Biochemist: Which surface of the target does this nanobody cover? The target is a peptidase A2 domain-containing protein from the Terrabacteria group.

Its sequence is: MGTFRQHIEVGSSEAGPFAPVEALVDTGATYTLLPRAVVAPLGVRPREREEFILAGGRMVEREIAIVVVRLDGRTRPTVCVIDDVAPNALLGTVTLEGFGLAVDPVNRRLIPAPKYLA

The starting nanobody is: QVQLVESGGGLVQAGDSLRLSCAASGRTFSDYAMGWFRQALGKEREFVAVISGSGGNTYYTDSVKGRFTISRDNAKNTVYLQMNSLKPEDTAVYYCARNGYRGGKYLISLSDFIYWGQGTQVTVSS

The predicted pose of the binder on its target:
């Protein structure tokens, strides 16, 4: 599945302030990933640290935070992973599912996802 | 419901090879990372290998690198663990597991593996 850029806004609370962020939409990413340079000026505070597997099987710890994302005319909280070295934000599947969105790979855009009550 | 059934365990000698299989039920198998974990008697369960949904990314714990290979066949909803050059230290119950979330190409959390098989015993004698 290809990636594409999506404009979002990120803040520490629903009241703002929000910063514009251009994120790569990549359904291979479970979690939204935000560079520290993006979230630190907003006053986002890390909530916890969690262990992750990197390529090659190495275990690393990364900080996790809750941020507020504005996307598709709506504002919702989401979990994000904070990264010190990544140059680009990633918009991951946990966030997309929280907005009820799926990827249209043909037109390279976000579309409403089918809703399932299970 | 996700159901996972492991097979292929057994008793082998050090230096032998063994191939484990895990049949998975459910739709959209290819959207989810799969993993193999193991638990030796008296020890905590440990990560062995993880494979992304597409099969394009694989990850191994250090003690099995170069000896074990994880692979998947998405048409058959099956994940495999090829175990070569087995050592007595590889003796354990081996569990197949599936991630609860779609994705798993980048930064894979071990705590997100929430669906588990019943396990298959691998015993390596010297």
């Amino acid at each position: 599945m290809g990636t594409f850029r999506q404009h979002i806004e990120v803040g520490s609370s629903e009241a703002g302030p929000f910063a514009p962020v251009e994120a790569l939409v990549d359904t291979g990413a479970t979690y939204t990933l935000l560079p520290r340079a993006v979230v630190a000026p907003l006053g986002v505070r890390p909530r916890e640290r969690e262990e992750f597997i990197l390529a090659g099987g190495r275990m690393v710890e990364r900080e996790i935070a809750i941020v507020v994302v504005r996307l598709d005319g709506r504002t919702r909280p989401t979990v994000c992973v904070i990264d010190d070295v990544a140059p680009n934000a990633l918009l991951g599947t946990v966030t997309l599912e929280g907005f009820g969105l799926a990827v249209d790979p043909v037109n390279r855009r976000l579309i409403p996802a089918p809703k399932y009550l299970a | 419901q996700v159901q996972l059934v492991e097979s292929g365990g057994g008793l082998v000698q050090a230096g032998d090879s063994l191939r484990l299989s895990c049949a998975a039920s459910g739709r959209t198998f290819s959207d989810y990372a799969m993993g193999w974990f193991r638990q030796a008697l008296g020890k905590e369960r440990e990560f062995v290998a993880v494979i992304s949904g597409s099969g394009g990314n694989t990850y191994y714990t250090d003690s099995v690198k170069g000896r074990f290979t994880i692979s998947r066949d998405n048409a058959k909803n099956t994940v495999y663990l090829q175990m070569n050059s087995l050592k007595p230290e590889d003796t354990a119950v081996y569990y197949c597991a599936r991630n609860g979330y779609r994705g798993g190409k980048y930064l894979i959390s071990l705590s997100d593996f929430i669906y588990w098989g019943q396990g298959t015993q691998v015993t390596v004698s010297s």

Structural biologist: It covers a strand, neighboring loops and part of a helix, mostly with CDR3 and partly with CDR2. All the structures and outcomes we discuss are computed, and none is measured. Numbering runs sequentially along each chain, with no antibody scheme. Each trial is compared with the reference, the best design so far.

Biochemist: What happens with glutamine in place of Gly103 and tryptophan in place of Ile108, both in CDR3?

Structural biologist: The pair is predicted to destabilize the complex. Trp108 keeps the backbone hydrogen bond to target Ile53 but loses isoleucine's packing against it. Gln103 only grazes the target, as glycine does. Neither substitution can be blamed individually.

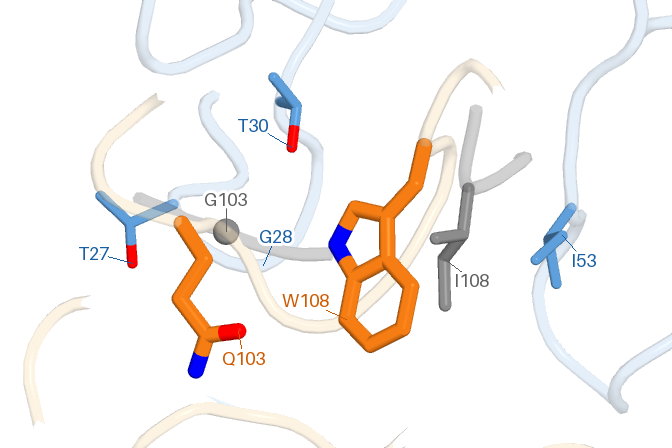
Trp108 and Gln103 near target Thr30 and Ile53, with old side chains gray, new ones orange and target residues blue. Each close-up shows one of several predicted models, with close polar atoms joined by dashes; some don't hold up in repeat predictions, and the text doesn't count them.

Biochemist: And aspartate in place of Tyr106, in the same loop?

Structural biologist: Predicted stability is about unchanged, so the reference stays. Tyrosine hydrogen-bonds to target Asp26 and rests against Asp26, Gly28 and Ala29. Aspartate brings a like charge near Asp26, but bonds to the target backbone at Gly28, Thr30 and Ala55. Those effects may cancel.

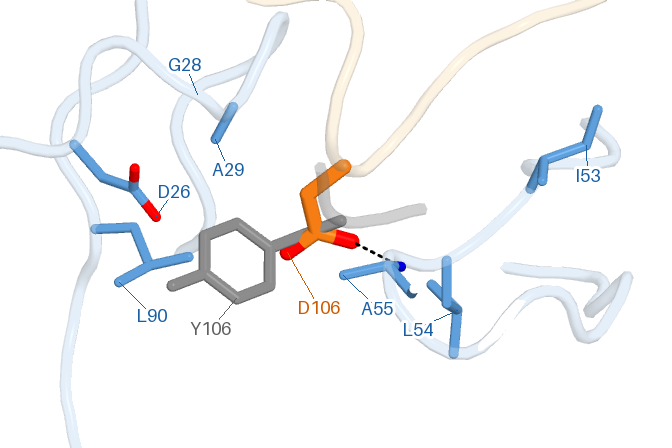
Aspartate in place of Tyr106, with target Asp26, Gly28, Ala29 and Ala55.

Biochemist: What about alanine in place of Tyr106?

Structural biologist: That is predicted to destabilize the complex. Alanine makes a backbone hydrogen bond to target Gly28, but the ring's packing and the bond to target Asp26 disappear. A methyl group probably offers too little in return.

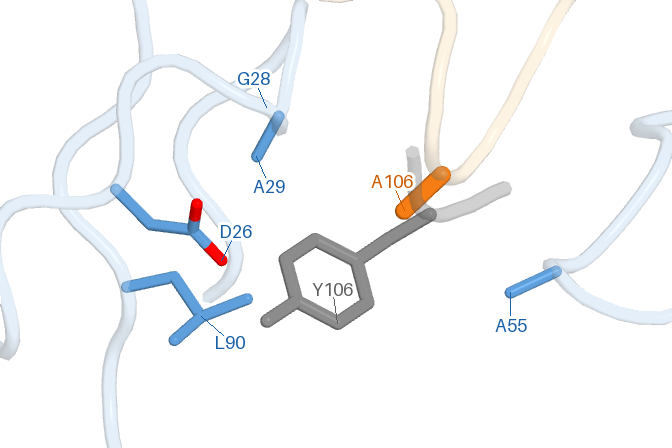
Alanine in place of Tyr106, with target Asp26, Gly28 and Ala29.

Biochemist: Suppose CDR3 has histidine in place of Arg102 and methionine in place of Ile108.

Structural biologist: Together they are predicted to destabilize the complex. Arginine forms a salt bridge with Glu97 on the target helix and backbone hydrogen bonds to target Thr30 and Thr93. Histidine has only a hydrogen bond and packing with Glu97. Met108 also loses the packing on target Ile53, so either change could be responsible.

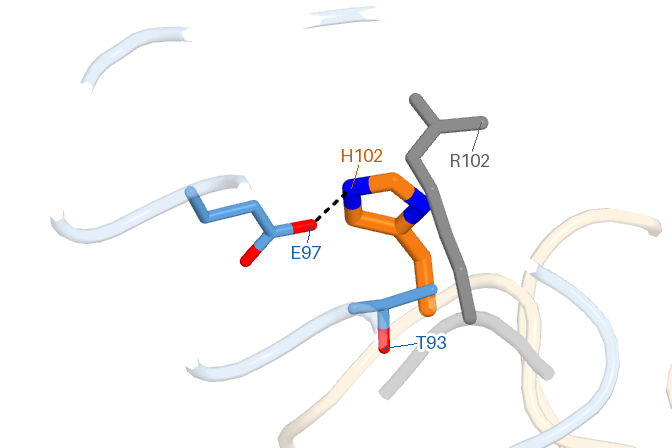
Histidine in place of Arg102, with target Thr93 and Glu97.

Biochemist: In CDR2, how does serine in place of Tyr59 fare?

Structural biologist: The complex is predicted to be about as stable as before. Tyrosine lies across target Ile53, Leu54, Ala55 and Gly57. Serine still touches Ile53 and Gly57 and bonds to the latter's backbone. The binder's Asn57 also gains hydrogen bonds to the target backbone, perhaps offsetting the missing ring. The reference keeps tyrosine.

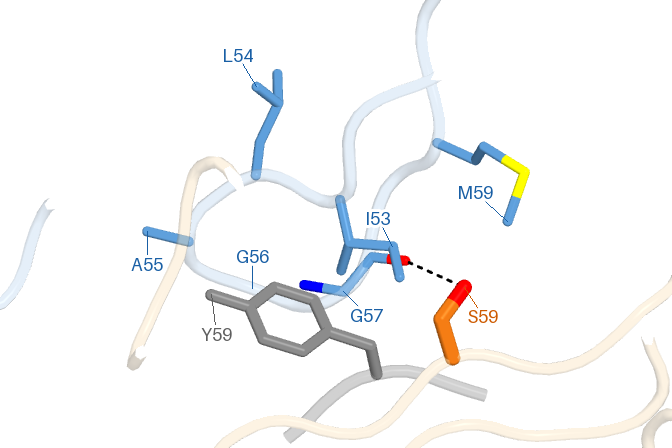
Serine in place of Tyr59, with target Ile53, Leu54, Ala55 and Gly57.

Biochemist: Back in CDR3, what does isoleucine in place of Ser109 do?

Structural biologist: It is predicted to destabilize the complex. Serine hydrogen-bonds to target Glu50 and touches target Phe52. Isoleucine packs against both, plus target Tyr31, but has no hydroxyl. The carboxylate seems to prefer a polar partner to extra hydrocarbon.

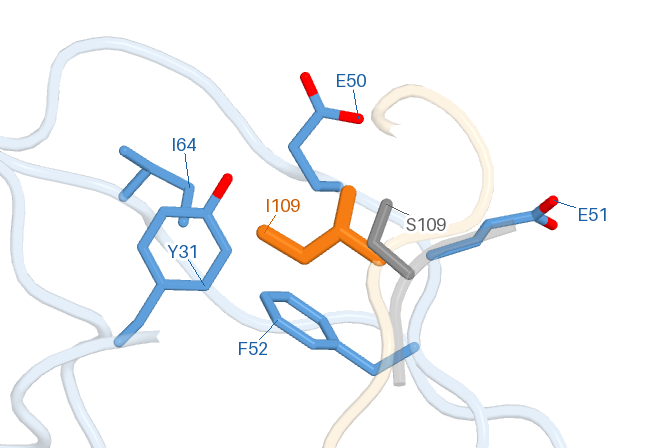
Isoleucine in place of Ser109, with target Tyr31, Glu50 and Phe52.

Biochemist: And leucine in place of Ile108?

Structural biologist: This too is predicted to destabilize the complex. Both isomers pack against target Ile53 and bond to its backbone, so the local contacts don't explain it. Elsewhere, some contacts form while the binder's Phe47, Tyr59 and Lys65 lose others, which may reflect a shifted fit.

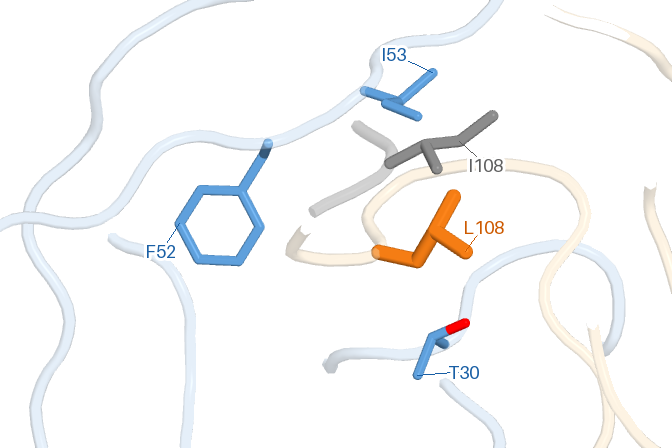
Leucine in place of Ile108, with target Thr30, Phe52 and Ile53.

Biochemist: What comes of arginine in place of Tyr106, with threonine in place of Ser111 farther along CDR3?

Structural biologist: They are predicted to destabilize the complex greatly. In the reference, these positions hydrogen-bond to target Asp26 and Glu50, respectively. Arginine might look suited to Asp26, but the variant cannot be placed reliably, leaving no new contacts to interpret.

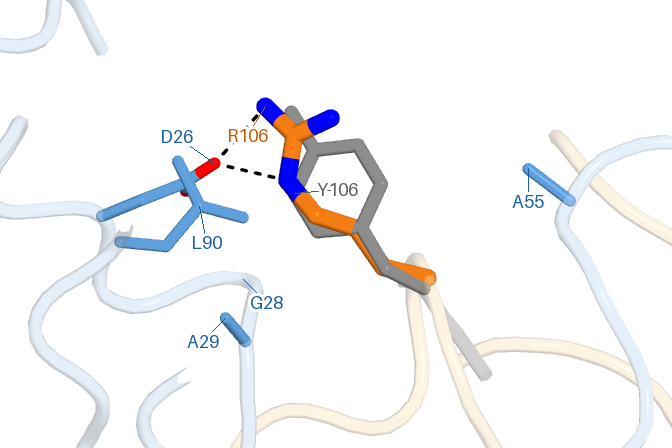
Arginine in place of Tyr106, with target Asp26, Gly28 and Ala29.

Biochemist: How about glutamine in place of Thr58 in CDR2, and glycine in place of Tyr106?

Structural biologist: The combination is predicted to destabilize the complex. Threonine only brushes target Gly56, and glutamine finds no lasting partner. Gly106 gives up tyrosine's contacts around target Asp26 and merely skims target Ile53 and Leu54. That looks the likelier cause, though this trial doesn't isolate it.

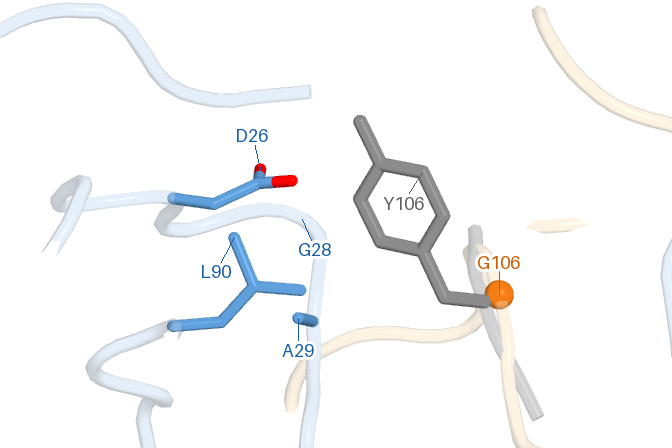
Glycine in place of Tyr106, with target Asp26, Gly28, Ala29 and Leu90.

Biochemist: What if there is glutamate in place of both Arg102 and Ile108?

Structural biologist: A large destabilization is predicted, with no dependable arrangement of the two chains. Judging from the reference, one glutamate would face target Glu97, turning a salt bridge into repulsion, and the other would put a charge against hydrophobic target Ile53. Both explanations are inferences.

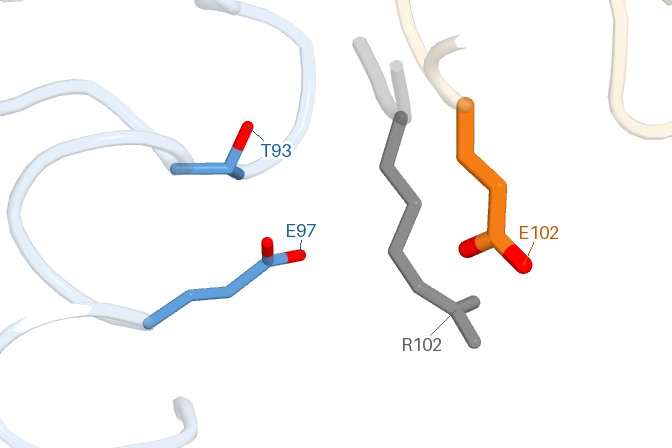
Glutamate in place of Arg102, with target Thr93 and Glu97.

Biochemist: And phenylalanine in place of Tyr59, with glutamate in place of Tyr106?

Structural biologist: These are predicted to destabilize the complex. Phe59 still covers target Ile53 and Gly57, trading Leu54 and Ala55 for the target's Met59. Glu106 touches target Ala29 and sits near Asp26 without the backbone bonds aspartate makes, so its repulsion may go uncompensated.

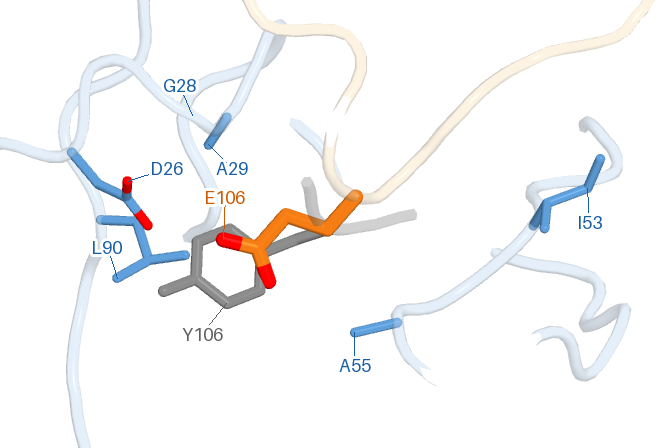
Glutamate in place of Tyr106, with target Asp26, Ala29 and Ala55.

Biochemist: What does glutamine in place of Tyr106 give?

Structural biologist: It is predicted to destabilize the complex. Glutamine preserves the hydrogen bond to target Asp26 and bonds to the backbone of target Gly28, but its packing shrinks to Ala29. The binder's Gly104 loses its own bond to Gly28. Satisfying Asp26 apparently isn't enough.

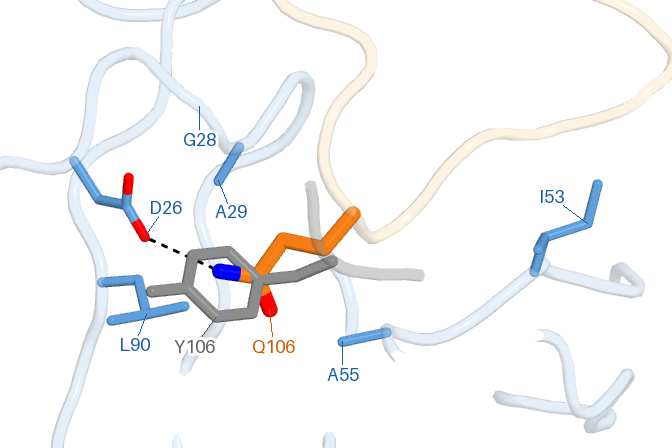
Glutamine in place of Tyr106, with target Asp26, Gly28 and Ala29.

Biochemist: Consider isoleucine in place of Leu107 and threonine in place of Ser109, both in CDR3.

Structural biologist: That pairing is predicted to destabilize the complex severely. In the reference, Leu107 lies against target Phe52 and Leu54, while Ser109 bonds to target Glu50. Both replacements branch next to the backbone and might crowd this stretch, but the variant's position is too uncertain to tell.

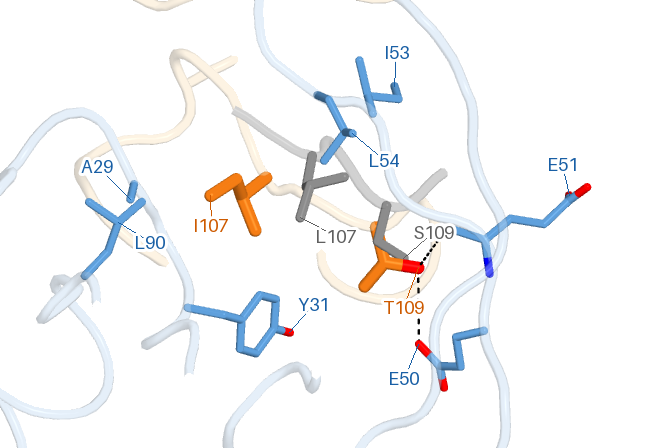
Isoleucine in place of Leu107 and threonine in place of Ser109, with target Tyr31, Glu50 and Leu54.

Biochemist: What about proline in place of Tyr101, also in CDR3, and valine in place of Leu107?

Structural biologist: Again the predicted destabilization is large, and no trustworthy placement emerges. Proline removes a ring that rests on target Thr30 and Val94, and it restricts the backbone. Valine may be too short to reach leucine's partners. The two effects can't be separated.

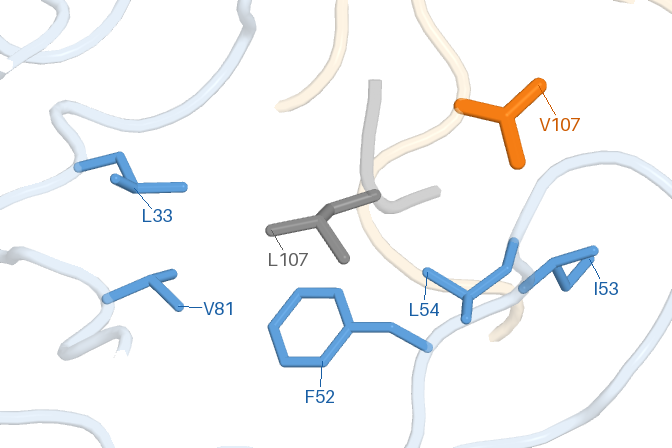
Valine in place of Leu107, overlaid on the reference's pose, with target Leu33, Phe52, Leu54 and Val81.

Biochemist: And within that loop, leucine in place of Tyr101 with aspartate in place of Lys105?

Structural biologist: This pair is predicted to stabilize the complex, and it becomes the reference. Leu101 keeps the packing on target Thr30 and Val94 and adds Tyr31, perhaps fitting that patch better than a flat ring. Asp105 touches target Gly28 and bonds to its backbone just as lysine does, so the contacts show no role for the charge reversal. The binder's Gly103 gains backbone bonding to target Thr30. Neither substitution can take the credit alone.

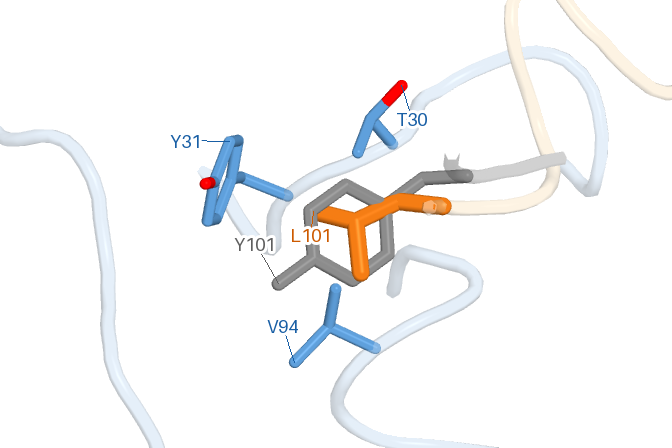
Leucine in place of Tyr101, with target Thr30, Tyr31 and Val94.

Biochemist: On that reference, what happens with lysine in place of Tyr59 and valine in place of Gly103?

Structural biologist: They are predicted to destabilize the complex, so neither is kept. Lysine contacts target Ile53 and Met59, as tyrosine now does. Val103 packs against target Thr30 but loses glycine's backbone hydrogen bonds to it, and the binder's Leu101 loses its contact there. The loop may need glycine's flexibility, although lysine could contribute too.

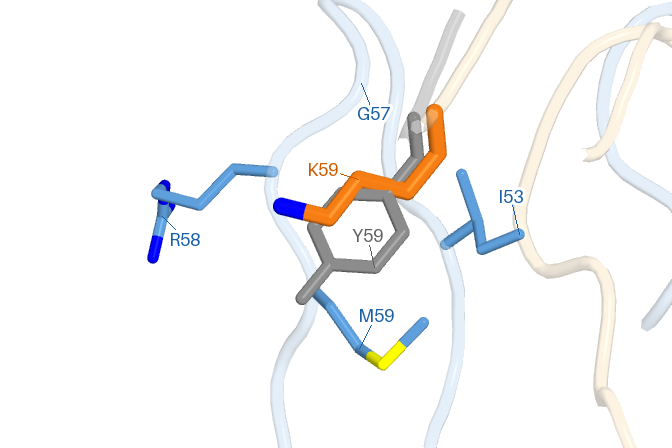
Lysine in place of Tyr59, with target Ile53, Gly57 and Met59.

Biochemist: And aspartate in place of Tyr106, now alongside Leu101 and Asp105?

Structural biologist: Here it is predicted to stabilize the complex, and it is carried forward. Tyrosine in this reference already bonds to the backbone of target Gly28 and Thr30. Aspartate retains those bonds and the packing on target Ala29, Leu54 and Ala55, and adds a hydrogen bond to the Ala55 backbone. The binder's Leu107 gains packing on target Tyr31 and Phe52. These gains may outweigh exchanging the bond to target Asp26 for a like charge. Aspartate's own contacts match those in its earlier, neutral trial, so the difference probably lies in the surrounding loop.

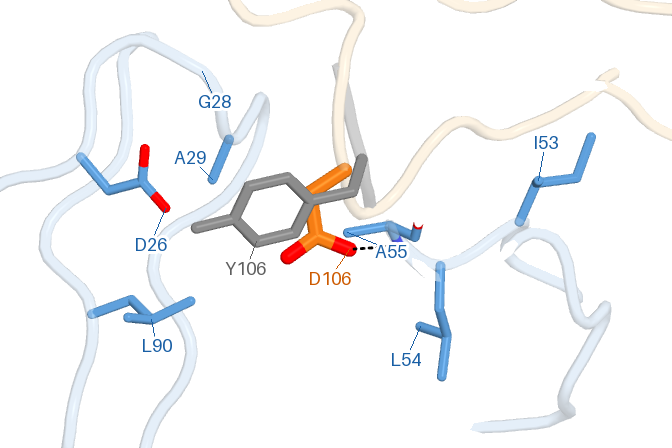
Aspartate in place of Tyr106, with target Asp26, Ala29, Leu54 and Ala55.

Biochemist: Which design comes out best overall?

Structural biologist: The one with leucine in place of Tyr101 and aspartate in place of both Lys105 and Tyr106. It is predicted to form a far more stable complex than the starting nanobody, with moderate confidence in the modelled interface.

Its sequence is: QVQLVESGGGLVQAGDSLRLSCAASGRTFSDYAMGWFRQALGKEREFVAVISGSGGNTYYTDSVKGRFTISRDNAKNTVYLQMNSLKPEDTAVYYCARNGLRGGDDLISLSDFIYWGQGTQVTVSS

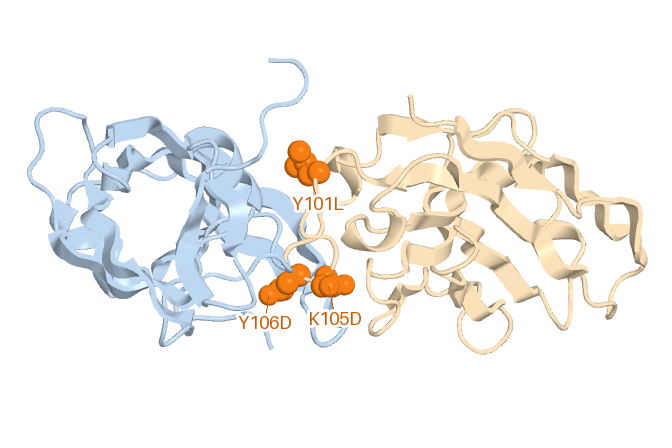
The whole final complex, with the target pale blue, the binder pale orange, and the Leu101, Asp105 and Asp106 side chains as orange spheres.

Biochemist: So what does this target want from a binder?

Structural biologist: The predictions favor a CDR3 that pairs its backbone with the target's. Binder Gly103, Asp105 and Asp106 do this along the target loop at Gly28 and Thr30, while Leu107 and Ile108 do it at target Ile53.

Around those bonds, they favor hydrophobic side chains: Leu101 against target Thr30 and Tyr31, Leu107 against target Tyr31, Leu33 and Phe52, and isoleucine at 108, where even leucine does worse. Binder Val50, Tyr59 and Leu110 cover the patch formed by target Ile53 and Met59, though serine is tolerated at 59. The target's glutamates suit polar partners, with Arg102 for Glu97 and the hydroxyls of Ser109 and Ser111 for Glu50. At binder position 106, aspartate matches tyrosine in the starting design and surpasses it once Leu101 and Asp105 are present.

They disfavor alanine or glutamine at 106 and isoleucine at 109. Replacing Arg102, Gly103 or Leu107 also looks risky, especially with an acid at 102 or a beta-branched residue at 107, although that evidence comes entirely from paired substitutions.